Side-chain swaps in a nanobody against HMF1

The target was Protein HMF1 from Saccharomycetales, with this sequence: MVQTVTWKDVEQQGNPLLSPAVKSNGHVFTSGCLGTDKNGKIPESLVEQTENAIRNLQKVLETSGSSLDKVLKVLLFISDASFVGEVNKVYGKYFKSKPSRSCVVVGFPNKAVKVEIECVAEFLPLSAKL

The starting design was a nanobody (VHH): QVQLQESGGGLVQAGGSLRLSCAASGGTSSIVEMGWFRQAPGKEREFVAASMRKAPITYYADSVRGRFTISRDNAKNTVYLEMNSLKPEDTAVYYCAARAMFPIGIGIYEETVFWGQGTQVTVSS

The predicted pose of the binder on its target:
């Protein structure tokens, strides 16, 4: 019933206390994705972090058998209210389906982090095709 | 387009074993899940087992759990169904299926299921 996607499955080191995603009843629940690049570094640029975070989320969804266009709910965390405009410009390129969303300003444990994003998405596995 | 080729079906006695194979070709990079369905005479097609391509996540119908094992070889774009402790009620045509997601935009995919021609499994008492 409940299936866990592992950090190895998404080809990341990850955090051993949590999973990148959990799947249940036709839904994928992701952990927060940061704007890390392929080397695990967080770039200074807000635009780069936003694009990386969304691409990292996309990787988790696709590994889980889902996709960005199947996202139902987004939680978007930013470190400064002034970031909303630029983040929305990048976000709008990727979330064409216009899923429901909350966007909030938070403090991050790592001061280099400007953006974190997580979602709930649906998927329709082979077991549901009949 | 994606094409699926099943092999390994046949006649086996109850309690016996068979190994089915399904090799995918054409456009295989879009495949996200592969699996097996079966259809017995006079019955509707039913799900048997499936494996995700990029994660070791598998699904089984309750009727085959513990007796059947799905595995995959991603380098060959092939999935296997190892069927043990076979029963007469396992008699069916077994169909390979592949769920594919084709990109049509940034983060947007068209989902399609491809089907094999089927392979007969007959379990005699």
């Amino acid at each position: 019933m409940v299936q866990t996607v592992t950090w190895k499955d998404v080809e990341q080191q990850g955090n051993p206390l949590l999973s990148p995603a959990v799947k249940s009843n036709g839904h994928v629940f992701t952990s927060g994705c940061l704007g890390t690049d392929k080397n695990g570094k967080i770039p200074e640029s807000l635009v780069e972090q936003t694009e990386n975070a969304i691409r990292n989320l996309q990787k988790v969804l696709e590994t889980s058998g889902s996709s960005l266009d199947k996202v139902l709910k987004v939680l978007l965390f930013i470190s400064d209210a002034s970031f909303v405009g630029e983040v929305n410009k990048v976000y709008g390129k990727y979330f064409k389906s216009k899923p429901s969303r909350s966007c909030v300003v938070v403090g991050f444990p790592n001061k280099a982090v400007k953006v974190e994003i997580e979602c709930v998405a649906e998927f329709l596995p082979l077991s549901a095709k009949l | 387009q994606v094409q699926l080729q099943e092999s390994g079906g046949g006649l086996v006695q109850a309690g016996g074993s068979l190994r089915l194979s399904c090799a995918a070709s054409g456009g295989t990079s879009s495949i996200v899940e592969m699996g097996w369905f079966r259809q017995a005479p006079g019955k509707e097609r039913e799900f048997v087992a499936a494996s995700m391509r990029k994660a070791p996540i598998t699904y089984y119908a309750d009727s085959v759990r513990g007796r059947f094992t799905i595995s995959r070889d991603n380098a060959k774009n092939t999935v296997y169904l190892e069927m043990n402790s076979l029963k007469p009620e396992d008699t069916a045509v077994y169909y390979c299926a592949a769920r594919a997601m084709f990109p049509i935009g940034i983060g947007i995919y068209e989902e399609t299921v491809f089907w094999g021609q089927g392979t007969q499994v007959t379990v005699s008492s």

The starting design had no reliably predicted position on HMF1, so none of its contacts could be trusted. All structures and binding outcomes here were computed, and none was measured.

Each round made one or more swaps in the incumbent, the best design so far, and was judged against it. Residues are numbered sequentially along each chain, not by an antibody scheme. Swaps always refer to the binder, whose three variable loops are CDR1, CDR2 and CDR3.

Round 1. G107->V, in CDR3, reduced predicted binding. Valine added a branched, nonpolar side chain where glycine had left the backbone flexible. Neither design settled into a dependable pose, so no contact could account for the loss.

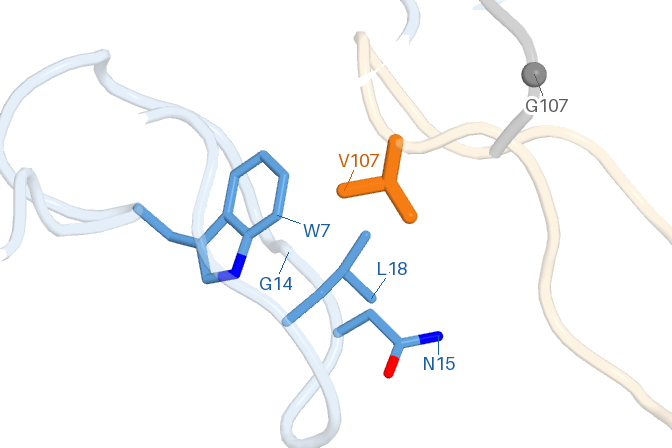
G107->V near target W7, G14, N15 and L18, with the old binder laid onto the new pose, the old side chain gray, the new one orange and target residues blue. The close-ups each come from a single predicted structure, whose polar contacts are dashed; the discussion ignores those that don't recur across predictions.

Round 2. With K54->D in CDR2, predicted binding was reduced. A long, positive side chain became a short, negative one, but what either faced on the target remained uncertain.

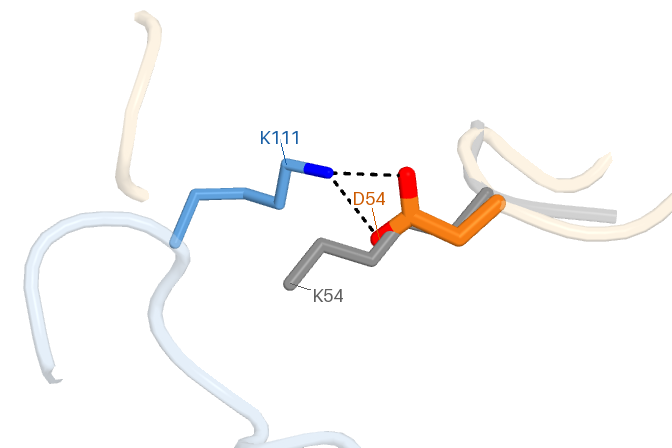
K54->D near target K111, with the old binder laid onto the new pose.

Round 3. Two CDR3 swaps, A97->I and I106->D, together reduced predicted binding. One added nonpolar bulk, while the other replaced such bulk with a charge. Their effects could not be separated, and there was no trustworthy pose to consult.

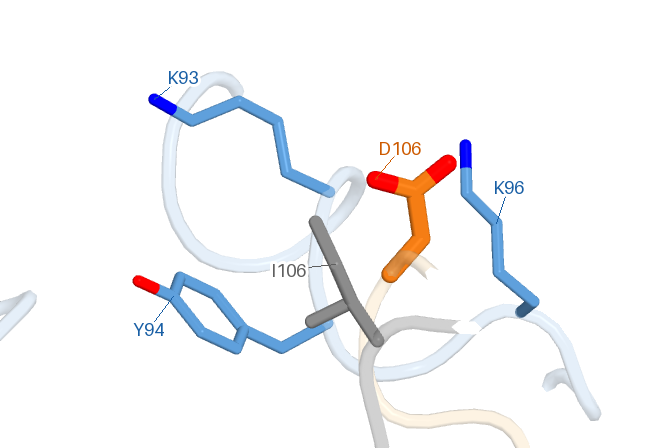
I106->D with target K93, Y94 and K96.

Round 4. M101->R, in CDR3, left predicted binding essentially unchanged. Exchanging a flexible, nonpolar side chain for a positive one did not resolve where the nanobody sat, and the swap was not kept.

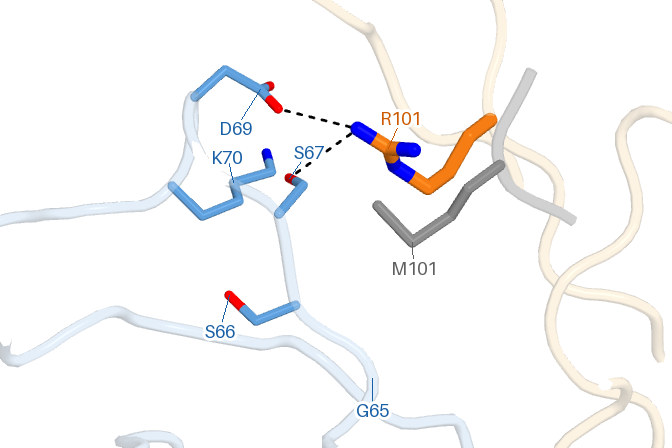
M101->R with target G65, S66, S67, D69 and K70.

Round 5. The CDR1 swap E33->M reduced predicted binding. Methionine kept roughly the reach of glutamate but lacked its charge and strong hydrogen-bond acceptors. With both poses uncertain, the cause stayed open.

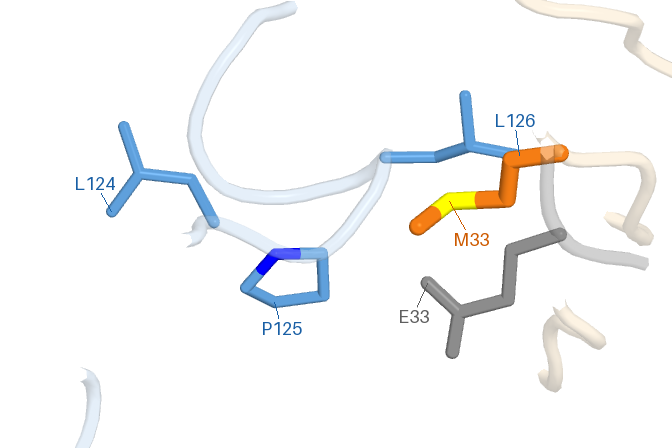
E33->M with target L124, P125 and L126.

Round 6. K54->N put a neutral amide in CDR2, and predicted binding was reduced. Since aspartate had also fared worse, lysine's length or positive charge may have been useful, although no reliable contact supported this. The starting design remained the incumbent.

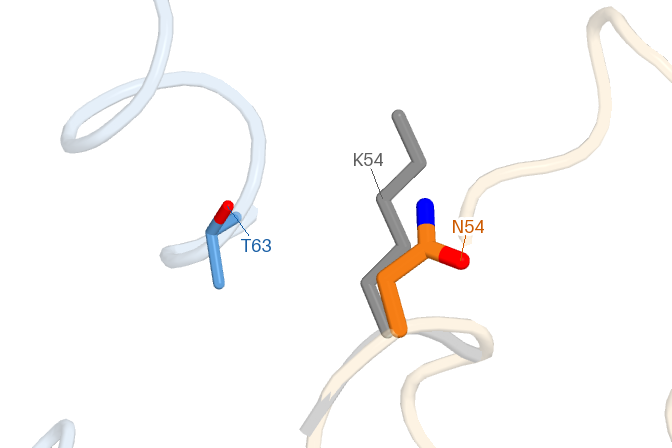
K54->N with target T63.

Round 7. G105->D, in CDR3, improved predicted binding. The nanobody now took a credible pose, in which the new aspartate formed a salt bridge, a close pairing of opposite charges, with target K96. That pairing plausibly helped to anchor the loop. Because the swap came alone, the gain could be assigned to it, and this design became the incumbent.

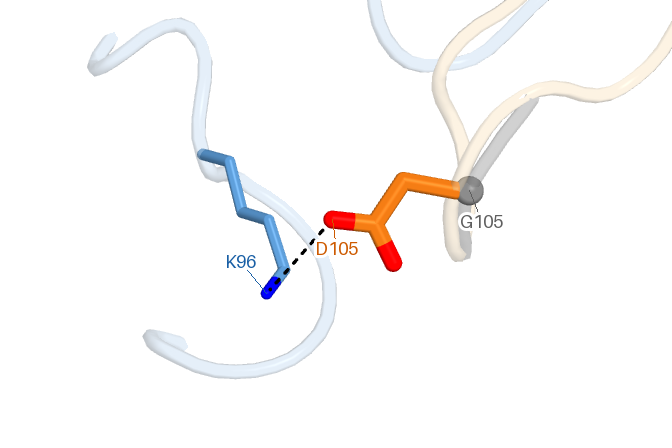
G105->D with target K96.

Round 8. After I57->D in CDR2, predicted binding was greatly reduced. The isoleucine had rested against target Q3, whereas the aspartate variant could not be placed reliably. In this setting, a shorter, charged side chain apparently could not make up for the lost packing.

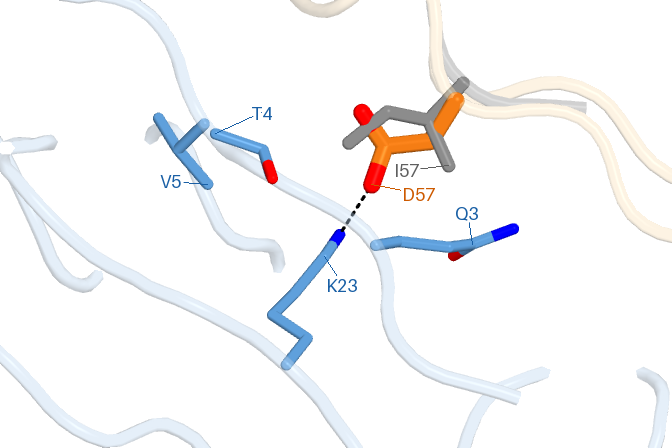
I57->D with target Q3, T4, V5 and K23.

Round 9. I106->D, this time on its own, reduced predicted binding. In the incumbent, this CDR3 isoleucine lay against target Y94, and with aspartate the pose became uncertain. A nonpolar side chain suits an aromatic neighbor, so the swap may have removed a useful contact with nothing to take its place.

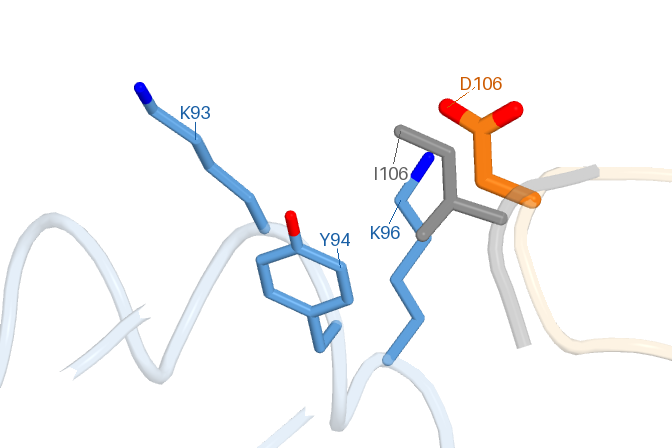
I106->D with target K93, Y94 and K96.

Round 10. G107->V, now made in the presence of binder D105, reduced predicted binding. The glycine had shared a backbone-to-backbone hydrogen bond with target D69, but the variant had no clear placement. Valine allows fewer backbone shapes and may have been hard to accommodate in the loop as it then stood.

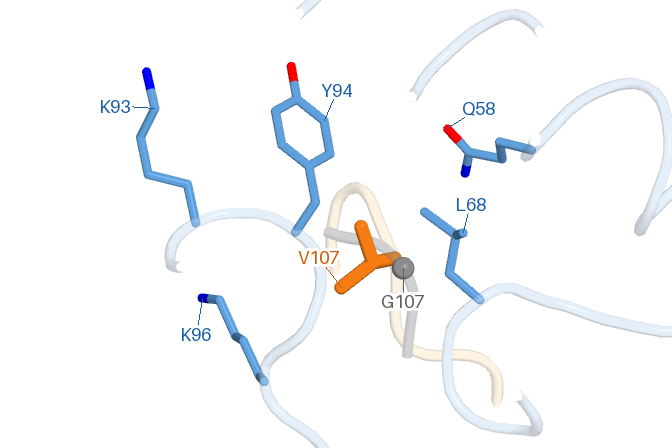
G107->V with target Q58, L68, K93, Y94 and K96.

Round 11. The CDR3 swap E111->Q reduced predicted binding. The glutamate had formed a salt bridge with target K70, and the glutamine variant lacked a dependable pose. Glutamine is almost the same size but neutral, which pointed to the charge as the useful feature.

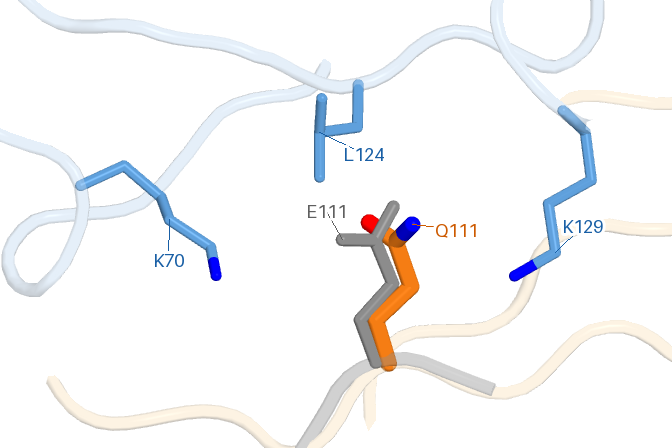
E111->Q with target K70, L124 and K129.

Round 12. P56->S and I57->D in CDR2, combined with I106->D and G107->V in CDR3, greatly improved predicted binding. Where proline had only grazed target D9, binder S56 hydrogen-bonded to it through both backbone and side chain. Binder D57 kept the packing against target Q3 and added a salt bridge to target K23. Binder D106 left target Y94 for a salt bridge with target R55 and a backbone hydrogen bond to target Q58. Binder V107 gave up glycine's bond to target D69 and nestled against target L68, Y94 and K96. Elsewhere, binder R99 gained contact with target K129, and binder A55 lost contact with target D9.

Three of these swaps had each reduced predicted binding when made alone in the same incumbent. Perhaps valine took over the nonpolar contact with target Y94, freeing the neighboring aspartate to pair with a charge, while removing proline let CDR2 adjust around its own aspartate. P56->S was never tried alone, however, and no single swap could take the credit. All four passed into the new incumbent.

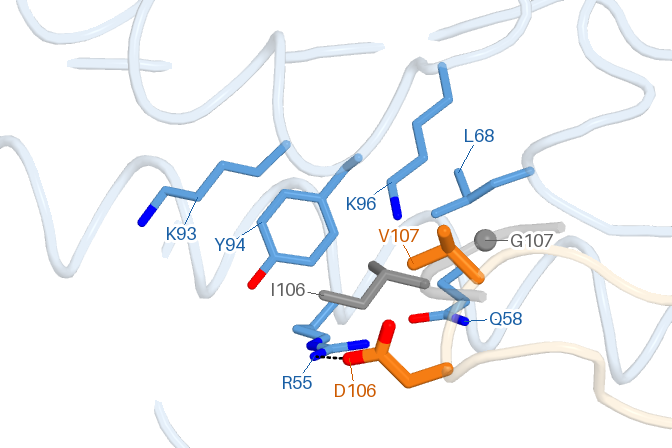
G107->V and I106->D with target R55, Q58, L68, K93, Y94 and K96.

Round 13. With R99->Q in CDR3, predicted binding was reduced. Arginine had hydrogen-bonded to the backbone of target G65 and L124 while lying along target L124, L126 and K129. Glutamine retained only the bond to L124 and the packing against L126, probably because it was too short to span the same surface.

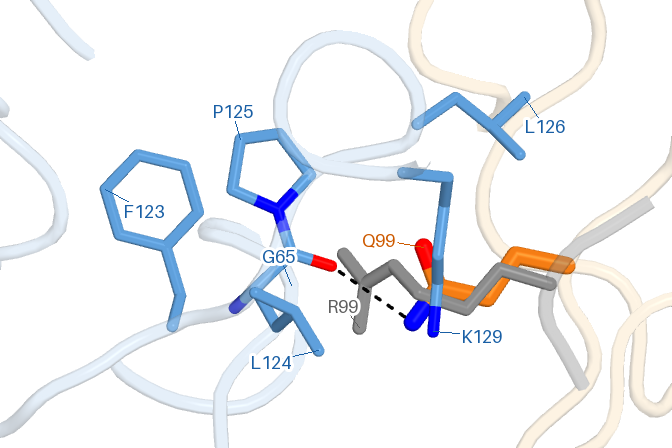
R99->Q with target G65, L124, L126 and K129.

Round 14. At the same position, R99->V greatly reduced predicted binding. Valine's short side chain could offer none of arginine's hydrogen bonds, and the pose was no longer well defined. The order of arginine, then glutamine, then valine suggested that both reach and hydrogen-bond donors mattered here.

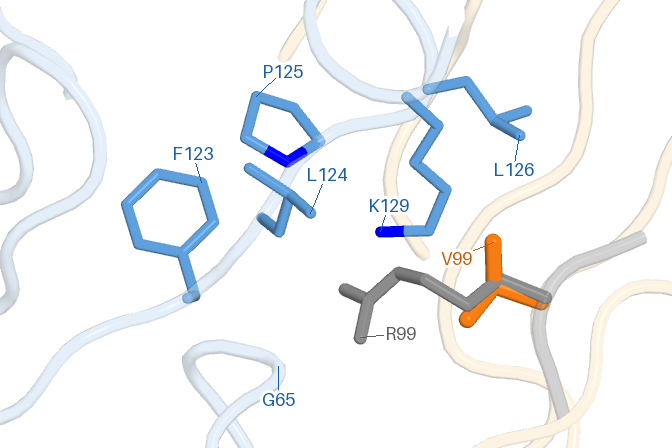
R99->V with target G65, L124, L126 and K129.

Round 15. I108->G removed a CDR3 side chain, and predicted binding was improved. Isoleucine had pressed against target D69, which glycine only brushed. Binder D106 switched its salt bridge from target R55 to target K96, and binder W115 lost contact with target L130. Taking a nonpolar group away from a charged residue may have helped, as may the loop's added freedom. This design became the incumbent.

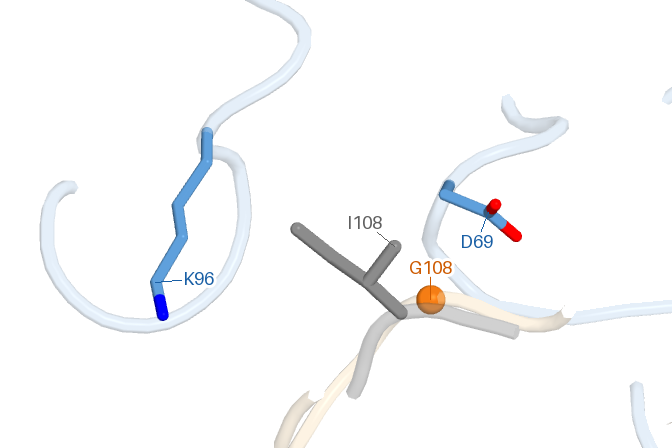
I108->G with target D69 and K96.

Round 16. The CDR2 pair R53->W and Y59->F improved predicted binding. Neither residue at binder position 53 touched the target consistently. Phenylalanine kept tyrosine's packing against target Q3 but, lacking the hydroxyl, lost its hydrogen bond to target K23. Binder K54 and A55 lost contact with target T63, and binder D57 came close to the like-charged target D9. These changes did not explain the gain, and neither swap was isolated. Both were carried forward.

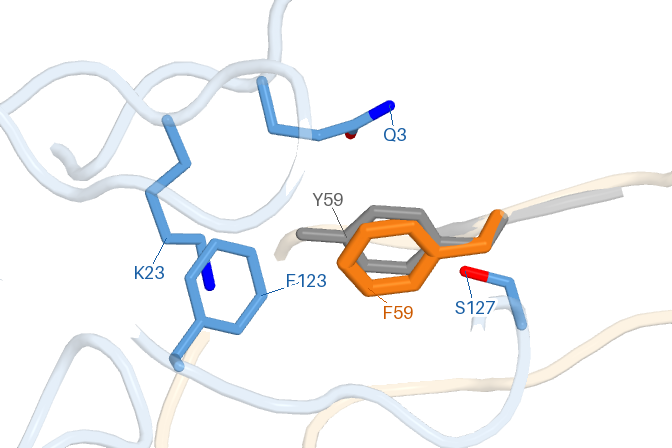
Y59->F with target Q3, K23, F123 and S127.

Round 17. Following F59->V, predicted binding was about the same. The smaller valine scarcely reached target Q3, but binder D57 gained a hydrogen bond to that residue, which may have offset the lost packing. The incumbent kept its phenylalanine.

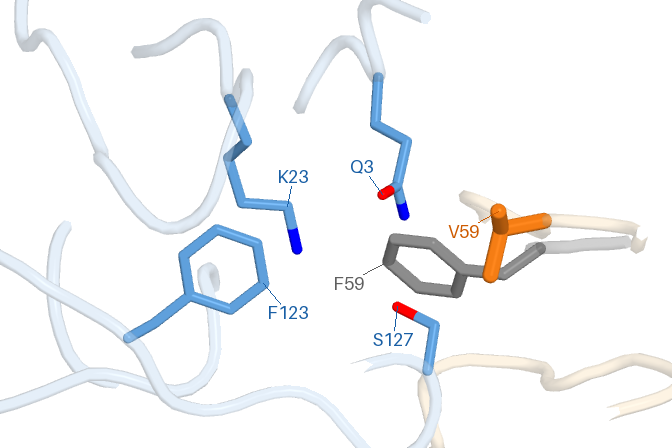
F59->V with target Q3, K23, F123 and S127.

Round 18. S56->Y in CDR2, together with D105->H, V107->L and E111->F in CDR3, greatly reduced predicted binding. The swaps removed the acids paired with target K96 and K70, and enlarged the residues that had met target D9 and the patch around target L68 and Y94. No reliable pose remained. Losing the salt bridges was a likely contributor, given rounds 7 and 11, but the blame could not be divided.

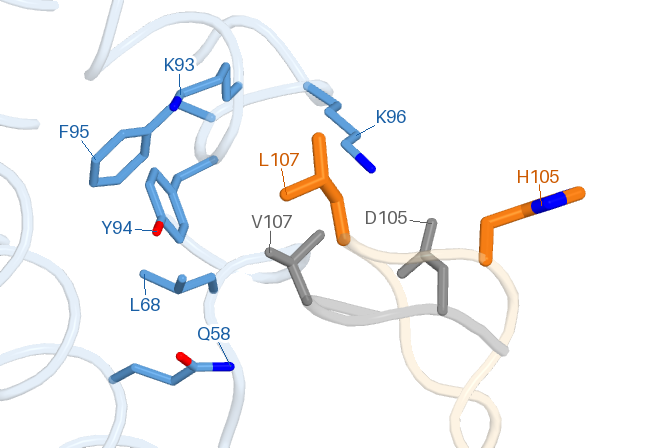
V107->L and D105->H near target L68, Y94 and K96, with the variant laid onto the earlier design's pose.

The best design overall came from round 16 and carried R53->W, P56->S, I57->D, Y59->F, G105->D, I106->D, G107->V and I108->G. Its predicted binding was greatly improved over the start, and its interface was modelled with confidence. Its sequence was: QVQLQESGGGLVQAGGSLRLSCAASGGTSSIVEMGWFRQAPGKEREFVAASMWKASDTFYADSVRGRFTISRDNAKNTVYLEMNSLKPEDTAVYYCAARAMFPIDDVGYEETVFWGQGTQVTVSS

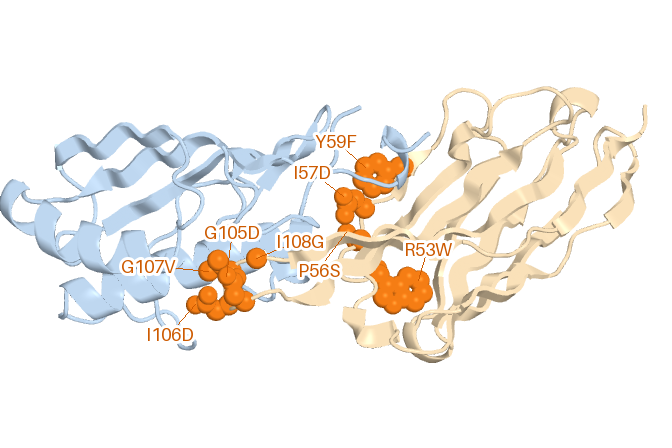
The final complex, with the target pale blue, the binder pale orange and the side chains that differ from the start as orange spheres.

Against HMF1, the predictions favored a CDR3 that met target lysines with acidic side chains: binder D105 and D106 at target K96, and binder E111 at target K70. Single swaps supported the acids at positions 105 and 111. The predictions also favored a long hydrogen-bond donor at binder position 99, where arginine reached the backbone of target G65 and L124. A compact nonpolar residue at binder position 107 suited target L68 and Y94 when introduced with its companion swaps, and glycine was preferred to isoleucine beside it.

In CDR2, the favored arrangement placed a small polar residue at position 56 against target D9 and an acid at position 57 against target K23, while position 59 accepted either phenylalanine or valine. Target L126 was surrounded by binder E33, F37, F47, A50, A97, R99 and V113, and binder Y109 engaged target E62, S67 and D69. These contacts looked worth preserving, although most were never tested singly.

The predictions disfavored shortening binder R99, neutralizing binder E111 and, at least in the starting design, the replacements tried for binder E33 and K54. They also disfavored introducing D57, D106 or V107 into the binder one at a time. Those residues were favored as a group with S56, so a swap that lowered predicted binding alone was still worth testing alongside changes to its neighbors.